Interviewer: A phenylalanine sits in a loop of our target, just ahead of helices rich in lysine and arginine. The protein is a cytochrome c oxidase subunit from flowering plants (Mesangiospermae), or one domain of it.

The target sequence is: MAEIEIKTAPADFRFPTTNQTRHCFTRYVEYHRCVNAKGEETADCEKFAKYYRSLCPAEWVDKWNEQRENGTFPGPL

The starting minibinder, 71 residues long, is: SEEEEMKVLYRLRKIVEKLEREESEELLKEAVEILGKFGFEVVKNKLKKGKSREEIIEILKWFLEAMMEDQ

Here is the predicted structure of the unmutated complex.
């Protein structure tokens, strides 16, 4: 089966694809807003963690975690 | 395109549903090929780290929910 391998500019289909970056950031923010509101013990927040871990490069998550610890994270927490 | 991405995500969902019912090396290979074809490299690479069949299915299910559930 001739599958199309897309190795184009990052904004195309490779990395991050179409909406993948937005979904990644959104799910990361959703997780931390959920934890801030409900506490880490709720099961509702864990699904958001699984979502962003499925979508986000680990390097981005590490950087964002550092920014949150330092108070410099650019997202709406 | 977003329309083509959604068609691919629906196909992946059908593959995962079949994988839950029966083990198939061919279905796993097709899923990985689709992920690579459309640039889902983060989840594709998670599958390459020696995961069991059950772990692979779980990873794909969370990926599909993350991509298909808006907001």
């Amino acid at each position: 089966m001739a599958e199309i391998e897309i190795k184009t500019a990052p904004a195309d289909f490779r990395f991050p694809t179409t909406n993948q970056t937005r979904h990644c950031f959104t799910r990361y923010v959703e997780y931390h807003r959920c934890v801030n509101a409900k506490g880490e013990e709720t099961a509702d927040c864990e699904k958001f963690a699984k979502y962003y871990r499925s979508l986000c490069p680990a390097e981005w998550v590490d950087k964002w975690n550092e920014q949150r610890e330092n108070g410099t994270f650019p997202g709406p927490l | 395109s977003e329309e083509e991405e959604m068609k691919v995500l629906y196909r992946l969902r059908k593959i995962v549903e079949k994988l839950e019912r029966e083990e198939s090396e061919e279905l796993l290979k097709e899923a990985v090929e689709i992920l690579g074809k459309f640039g889902f490299e983060v989840v594709k690479n998670k599958l390459k780290k020696g995961k069991s069949r059950e772990e692979i299915i779980e990873i794909l299910k969370w990926f599909l929910e993350a991509m298909m559930e808006d907001q």

What are we comparing?

Designer: Predictions: every structure and effect on binding here is computed, and none is measured. Each design makes substitutions in the current lead, initially the starting binder, which has no reliable placement on the target.

Interviewer: How does K46Y+A66Y fare, in helices 3 and 4?

Designer: It comes out behind in the prediction. Neither this design nor the start docks convincingly, so contacts cannot explain why.

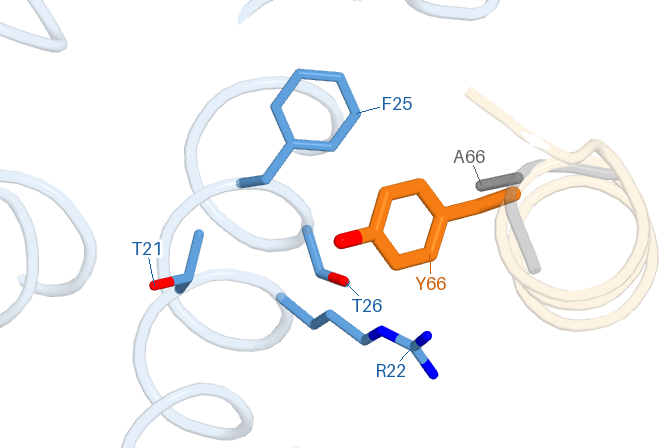
A66Y near target Thr21, Arg22, Phe25 and Thr26, with the old binder overlaid on the new pose (old side chain gray, new orange, target blue). The close-ups each come from a single predicted structure, whose polar contacts are dashed; some don't hold up in repeat predictions, and the text doesn't count them.

Interviewer: And K7R+R13E, in helix 1?

Designer: The prediction is essentially unchanged. Placement stays uncertain, and the start remains the current lead.

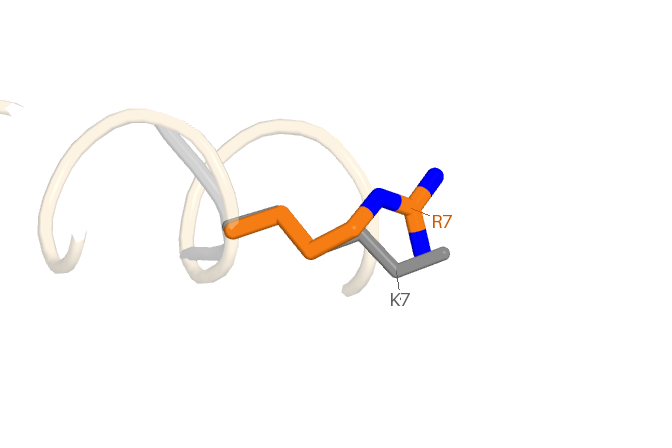
K7R, with the old binder overlaid on the new pose and no target residue close enough to draw.

Interviewer: What about G36N+F38L, in helix 2?

Designer: The modelled interface improves, and both substitutions carry forward. A definite pose appears, with Asn36 hydrogen-bonding to the backbone of target Lys7 and Leu38 resting against target Phe15, the loop phenylalanine. Either change could be responsible.

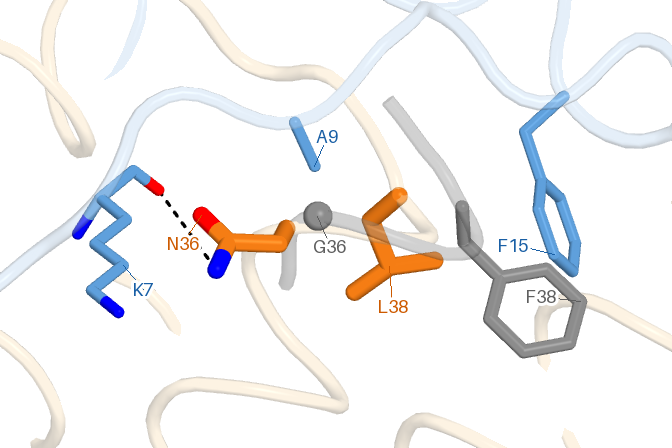
G36N+F38L near target Lys7, Ala9 and Phe15, with the old binder overlaid on the new pose.

Interviewer: What does W62D do in helix 4?

Designer: The modelled interaction gets much stronger, making this the current lead. The tryptophan lies against target Lys50 and Tyr51, whereas aspartate forms a salt bridge with Lys50. The binder's backbone also gains hydrogen bonds to target Asn19 and Gln20. A small acid plausibly suits this basic patch, and shedding bulk may let the binder settle.

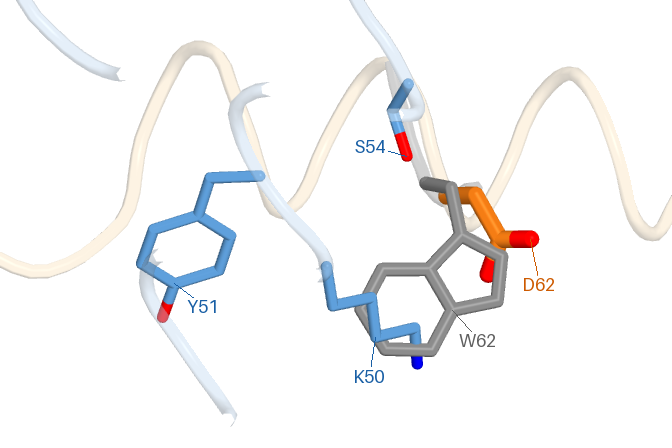
W62D beside target Lys50, Tyr51 and Ser54.

Interviewer: And V8L+K44I, in helices 1 and 3?

Designer: That comes out ahead in the prediction and becomes the current lead. Leu8 keeps valine's contact with target Phe15 using a larger side chain, while position 44 moves from target Ile6 to Thr8. Binder Asn36 now bonds to the backbone of target Ala9 and Pro10. Better nonpolar packing may help, though neither substitution is isolated.

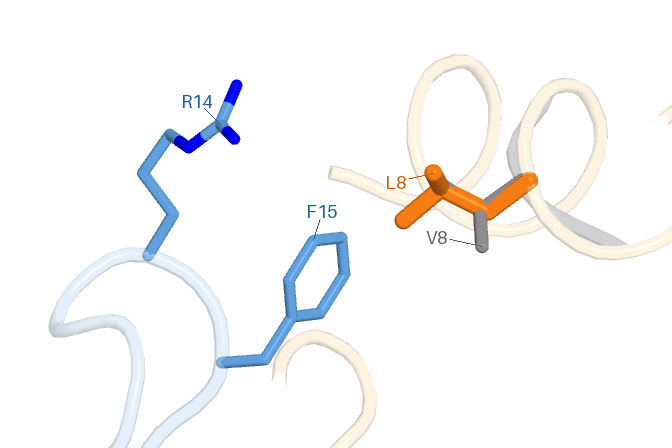
V8L beside target Arg14 and Phe15.

Interviewer: What happens with K48H+A66T, in helices 3 and 4?

Designer: The modelled interface deteriorates sharply. His48 leans on target Ile6, which lysine only grazes. Thr66 keeps alanine's contacts with target Arg27, Tyr51 and Leu55, but binder Glu5 loses its hydrogen bond to target Asn19. The branched threonine might nudge the binder, though the cause is unclear.

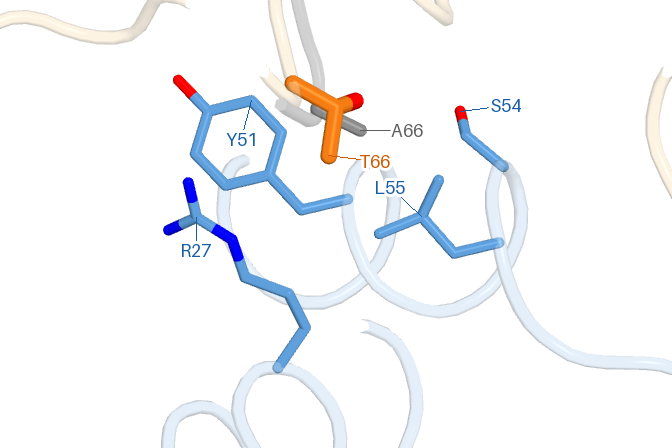
A66T among target Arg27, Tyr51, Ser54 and Leu55.

Interviewer: And K48T+Q71V, which also alters the binder's tail?

Designer: It falls far behind in the prediction. Thr48 only brushes target Ile6, and Val71 trades a glancing contact with target Arg27 for packing against Phe48. Contacts with target Pro10 and Asp12 disappear, so the new tail contact may come at a cost elsewhere.

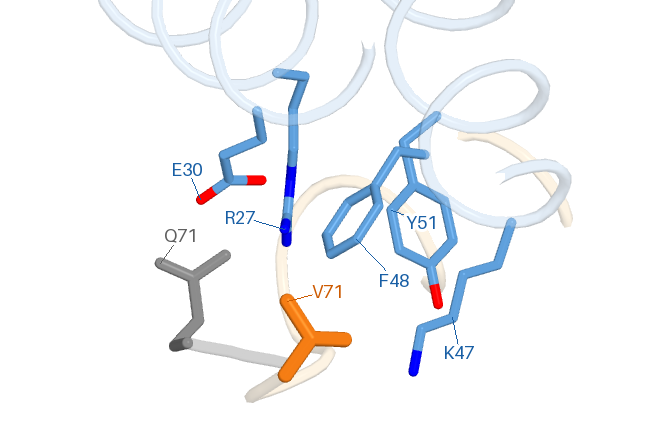
Q71V near target Arg27, Glu30, Lys47, Phe48 and Tyr51, with the old binder overlaid on the new pose.

Interviewer: What about E4L, in helix 1?

Designer: The prediction stays level, so the current lead stands. Leucine lies against target Arg14 and Phe15, which glutamate hardly reaches, but binder Asn36 loses its hydrogen bonds to the target backbone. Gains and losses may cancel.

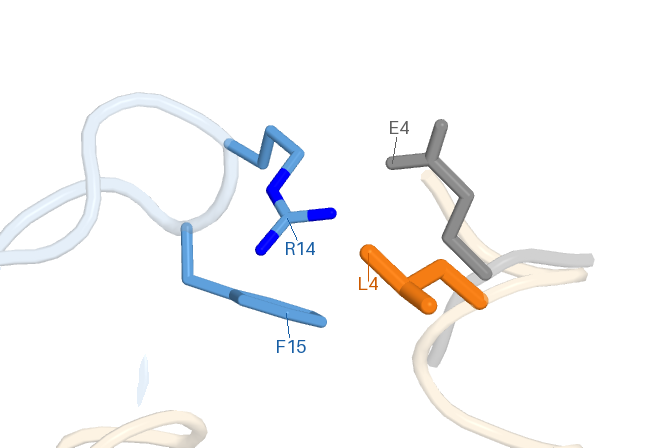
E4L beside target Arg14 and Phe15.

Interviewer: And K37Y, in helix 2?

Designer: The modelled interaction gets weaker. Lysine touches target Asp12 and sits near the like charge of Arg14. Tyrosine looks more comfortable, contacting both plus Phe15 and hydrogen-bonding to Arg14. However, binder Leu8 loses target Phe15, so the ring may displace existing packing.

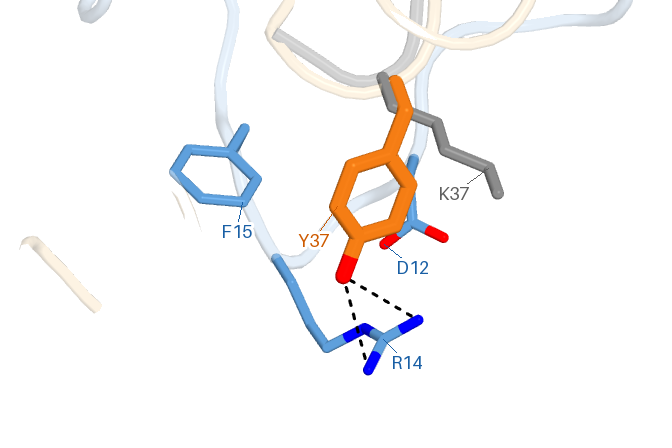
K37Y beside target Asp12, Arg14 and Phe15.

Interviewer: How does I56L+E65R fare in helix 4?

Designer: It roughly ties in the prediction and is not kept. Leu56 preserves the contact with target Ile4. Arg65 only skims the target, and both position 65 and binder Asp62 lose their salt bridges to target Lys50. That suggests W62D's benefit owes something to removing tryptophan.

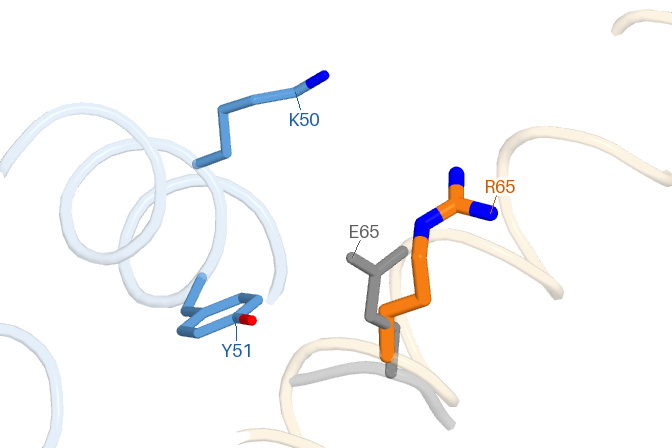
E65R beside target Lys50 and Tyr51.

Interviewer: And R11E+D70N, in helix 1 and the tail?

Designer: The modelled interface deteriorates. Position 11 has no lasting target contact either way. Asp70 makes a salt bridge to target Lys47 and a hydrogen bond to Tyr51; neutral asparagine holds neither, and the pose shifts. Losing that acid is the likelier cause.

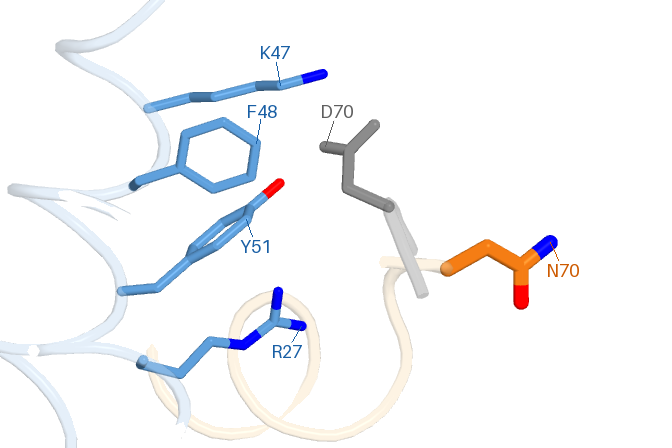
D70N near target Arg27, Lys47, Phe48 and Tyr51.

Interviewer: What does N36K do?

Designer: The modelled interaction holds steady, and asparagine stays. Lysine gives up the hydrogen bonds to target Ala9 and Pro10 and merely grazes Asp12, while other binder residues gain packing on target Arg14 and Phe15. Those bonds appear replaceable.

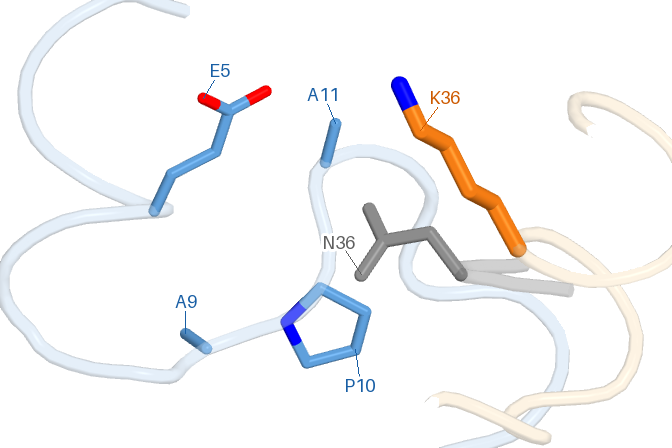
N36K near target Glu5, Ala9, Pro10 and Ala11.

Interviewer: And V42L, in helix 3?

Designer: It comes out behind in the prediction. Valine nestles among target Gln20, Leu55 and Pro57, with its backbone bonded to Gln20. Leucine retains only Pro57, suggesting that the longer side chain fits this space poorly.

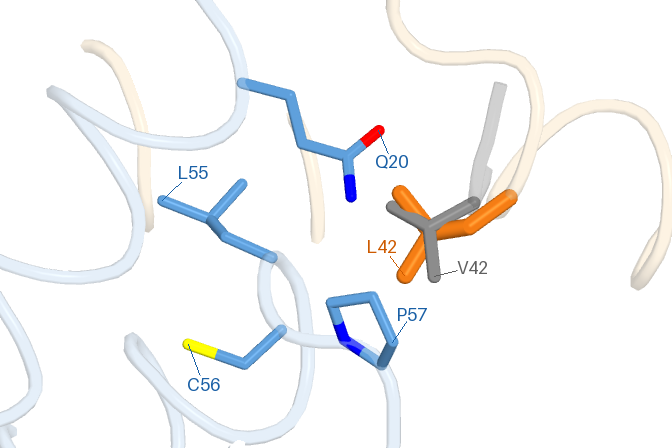
V42L among target Gln20, Leu55, Cys56 and Pro57.

Interviewer: What about V42L+F63H?

Designer: The modelled interaction gets much weaker, and no dependable pose remains. In the current lead, Phe63 in helix 4 rests on target Leu55. The drop exceeds that of V42L alone, so the more polar histidine probably adds harm at this hydrophobic contact.

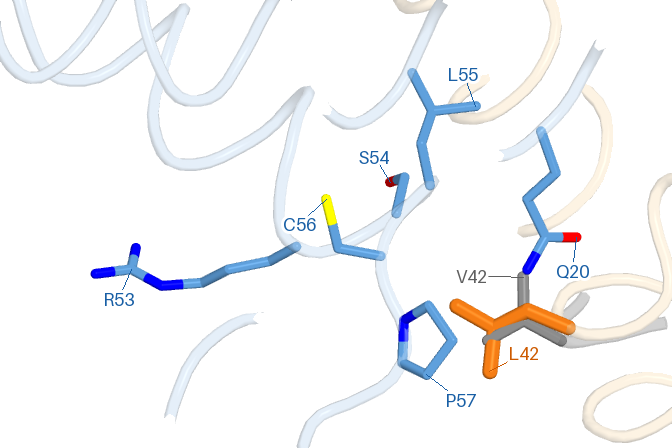
V42L near target Gln20, Arg53, Ser54, Leu55, Cys56 and Pro57.

Interviewer: And N36W+K48L?

Designer: The prediction is about even, so neither is kept. Trp36 replaces hydrogen bonds with packing across target Ala9, Pro10 and Phe13, and Leu48 settles against target Ile6. Lys48 thus looks dispensable here, which cautions against blaming its loss for the earlier drops.

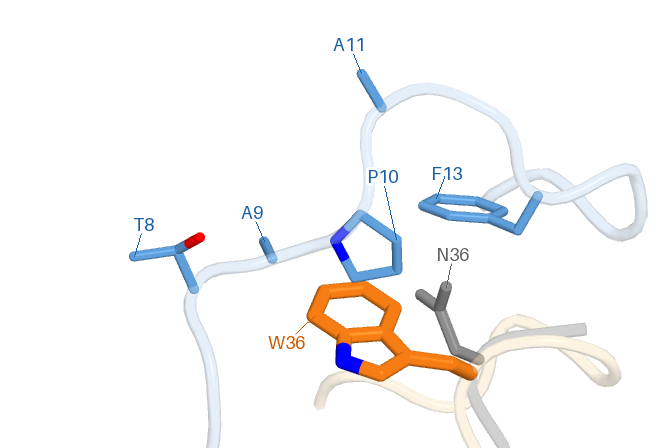
N36W beside target Thr8, Ala9, Pro10, Ala11 and Phe13.

Interviewer: How does K46Y+D62K fare?

Designer: It lands far behind in the prediction, with no trustworthy placement. In the current lead, Lys46 bonds to the backbone of target Arg53 and Asp62 pairs with target Lys50. Lysine facing lysine could repel, though the tyrosine may contribute too.

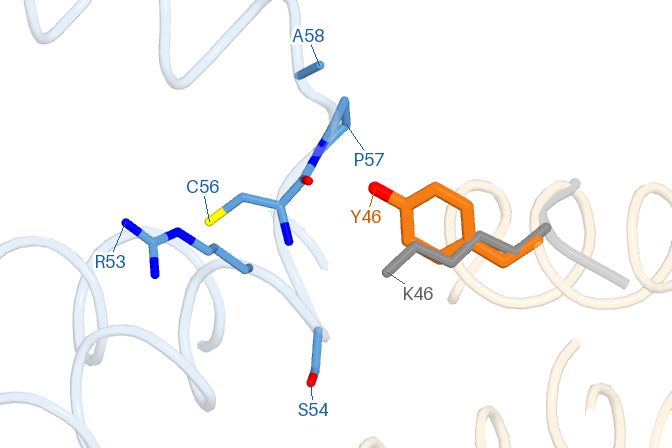
K46Y near target Arg53, Ser54, Cys56, Pro57 and Ala58, with the variant overlaid on the earlier pose.

Interviewer: And E5G+E69K, in helix 1 and the tail?

Designer: The modelled interface deteriorates greatly, and the pose becomes uncertain. Glycine removes a side chain that touches target Phe15 and hydrogen-bonds to Asn19 and His23, and it may loosen the helix. Binder Glu69 bonds through its backbone to target Arg27, where a positive charge may be unwelcome.

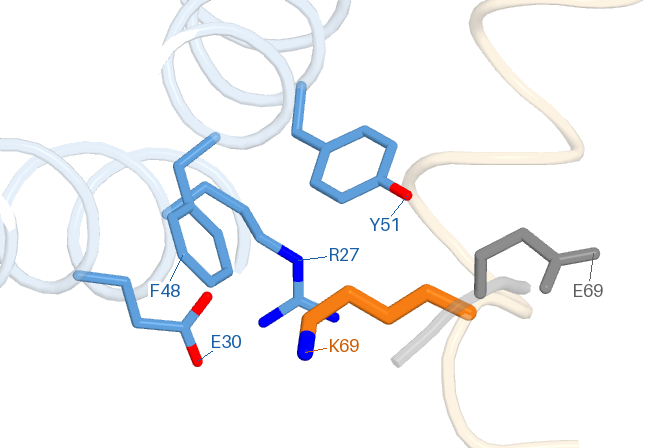
E69K near target Arg27, Glu30, Phe48 and Tyr51.

Interviewer: What about K37R+F40L, in helix 2 and the following loop?

Designer: The modelled interaction gets far weaker, leaving no clear docking. Phe40 spans target Gln20, His23 and Leu55, which leucine may be unable to cover. Arg37 keeps a positive charge where lysine neighbours target Arg14. Their effects cannot be separated.

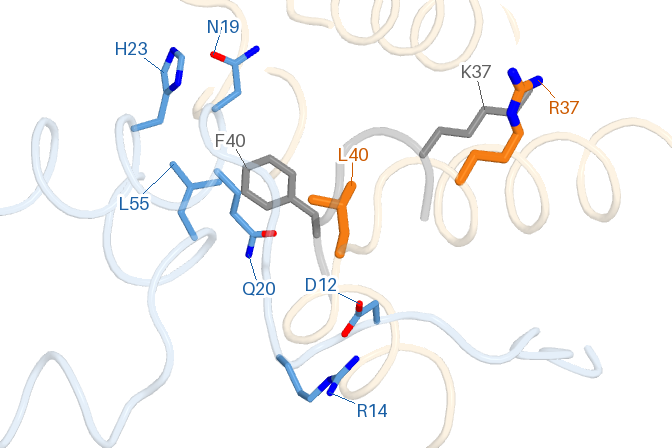
K37R+F40L near target Asp12, Arg14, Asn19, Gln20, His23 and Leu55.

Interviewer: And I44Q+K46E, in helix 3?

Designer: That design comes out behind in the prediction. Ile44's packing on target Thr8 and Lys46's bond to target Arg53 both vanish, with neither replacement making steady contact. Glutamate cannot donate a hydrogen bond to a backbone carbonyl as lysine can, which may explain part of it.

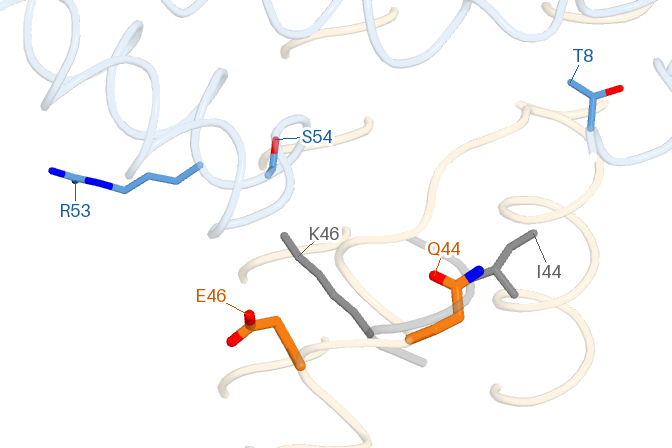
I44Q+K46E near target Thr8, Arg53 and Ser54.

Interviewer: Which design is best overall?

Designer: The one carrying V8L+G36N+F38L+K44I+W62D, which comes out far ahead of the start in the prediction and has a confidently modelled interface.

Its sequence is: SEEEEMKLLYRLRKIVEKLEREESEELLKEAVEILNKLGFEVVINKLKKGKSREEIIEILKDFLEAMMEDQ

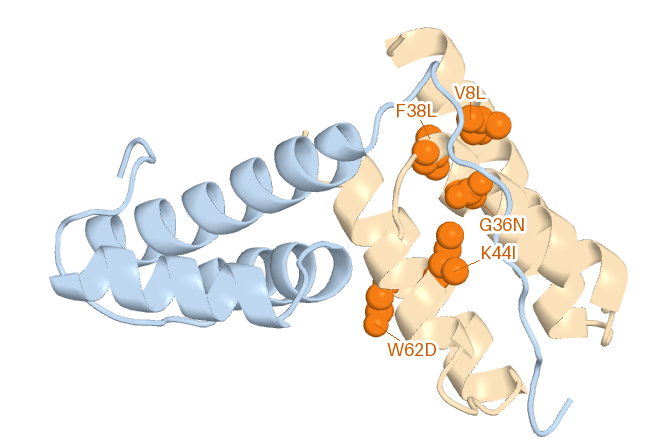
The whole final complex, with the target pale blue, the binder pale orange and side chains that differ from the start as orange spheres.

Interviewer: So what does this target want from a binder?

Designer: The predictions favor closely fitted hydrophobic side chains in two places. Binder Leu8 and Leu38 meet target Phe15, while binder Phe40, Val42, Phe63, Ala66 and Met67 surround target Leu55. Valine over leucine at 42 is the clearest preference there. Further aliphatic residues, including binder Ile44, line the target's N-terminal stretch.

Around that packing, they favor a small acid at binder position 62, facing target Lys50, although the salt bridge itself seems dispensable. Paired substitutions also tentatively support binder Asp70 by target Lys47, binder Glu5 by target Asn19 and His23, and binder Lys46 by the backbone of target Arg53. Binder positions 4 and 36 tolerate quite different side chains.

The predictions disfavor tryptophan at 62, tyrosine at 37 and leucine at 42. With less certainty, they argue against a positive charge at 62 and against replacing the phenylalanines at 40 and 63. An added local contact is no guarantee of a stronger modelled interaction, since contacts elsewhere can slip as it forms.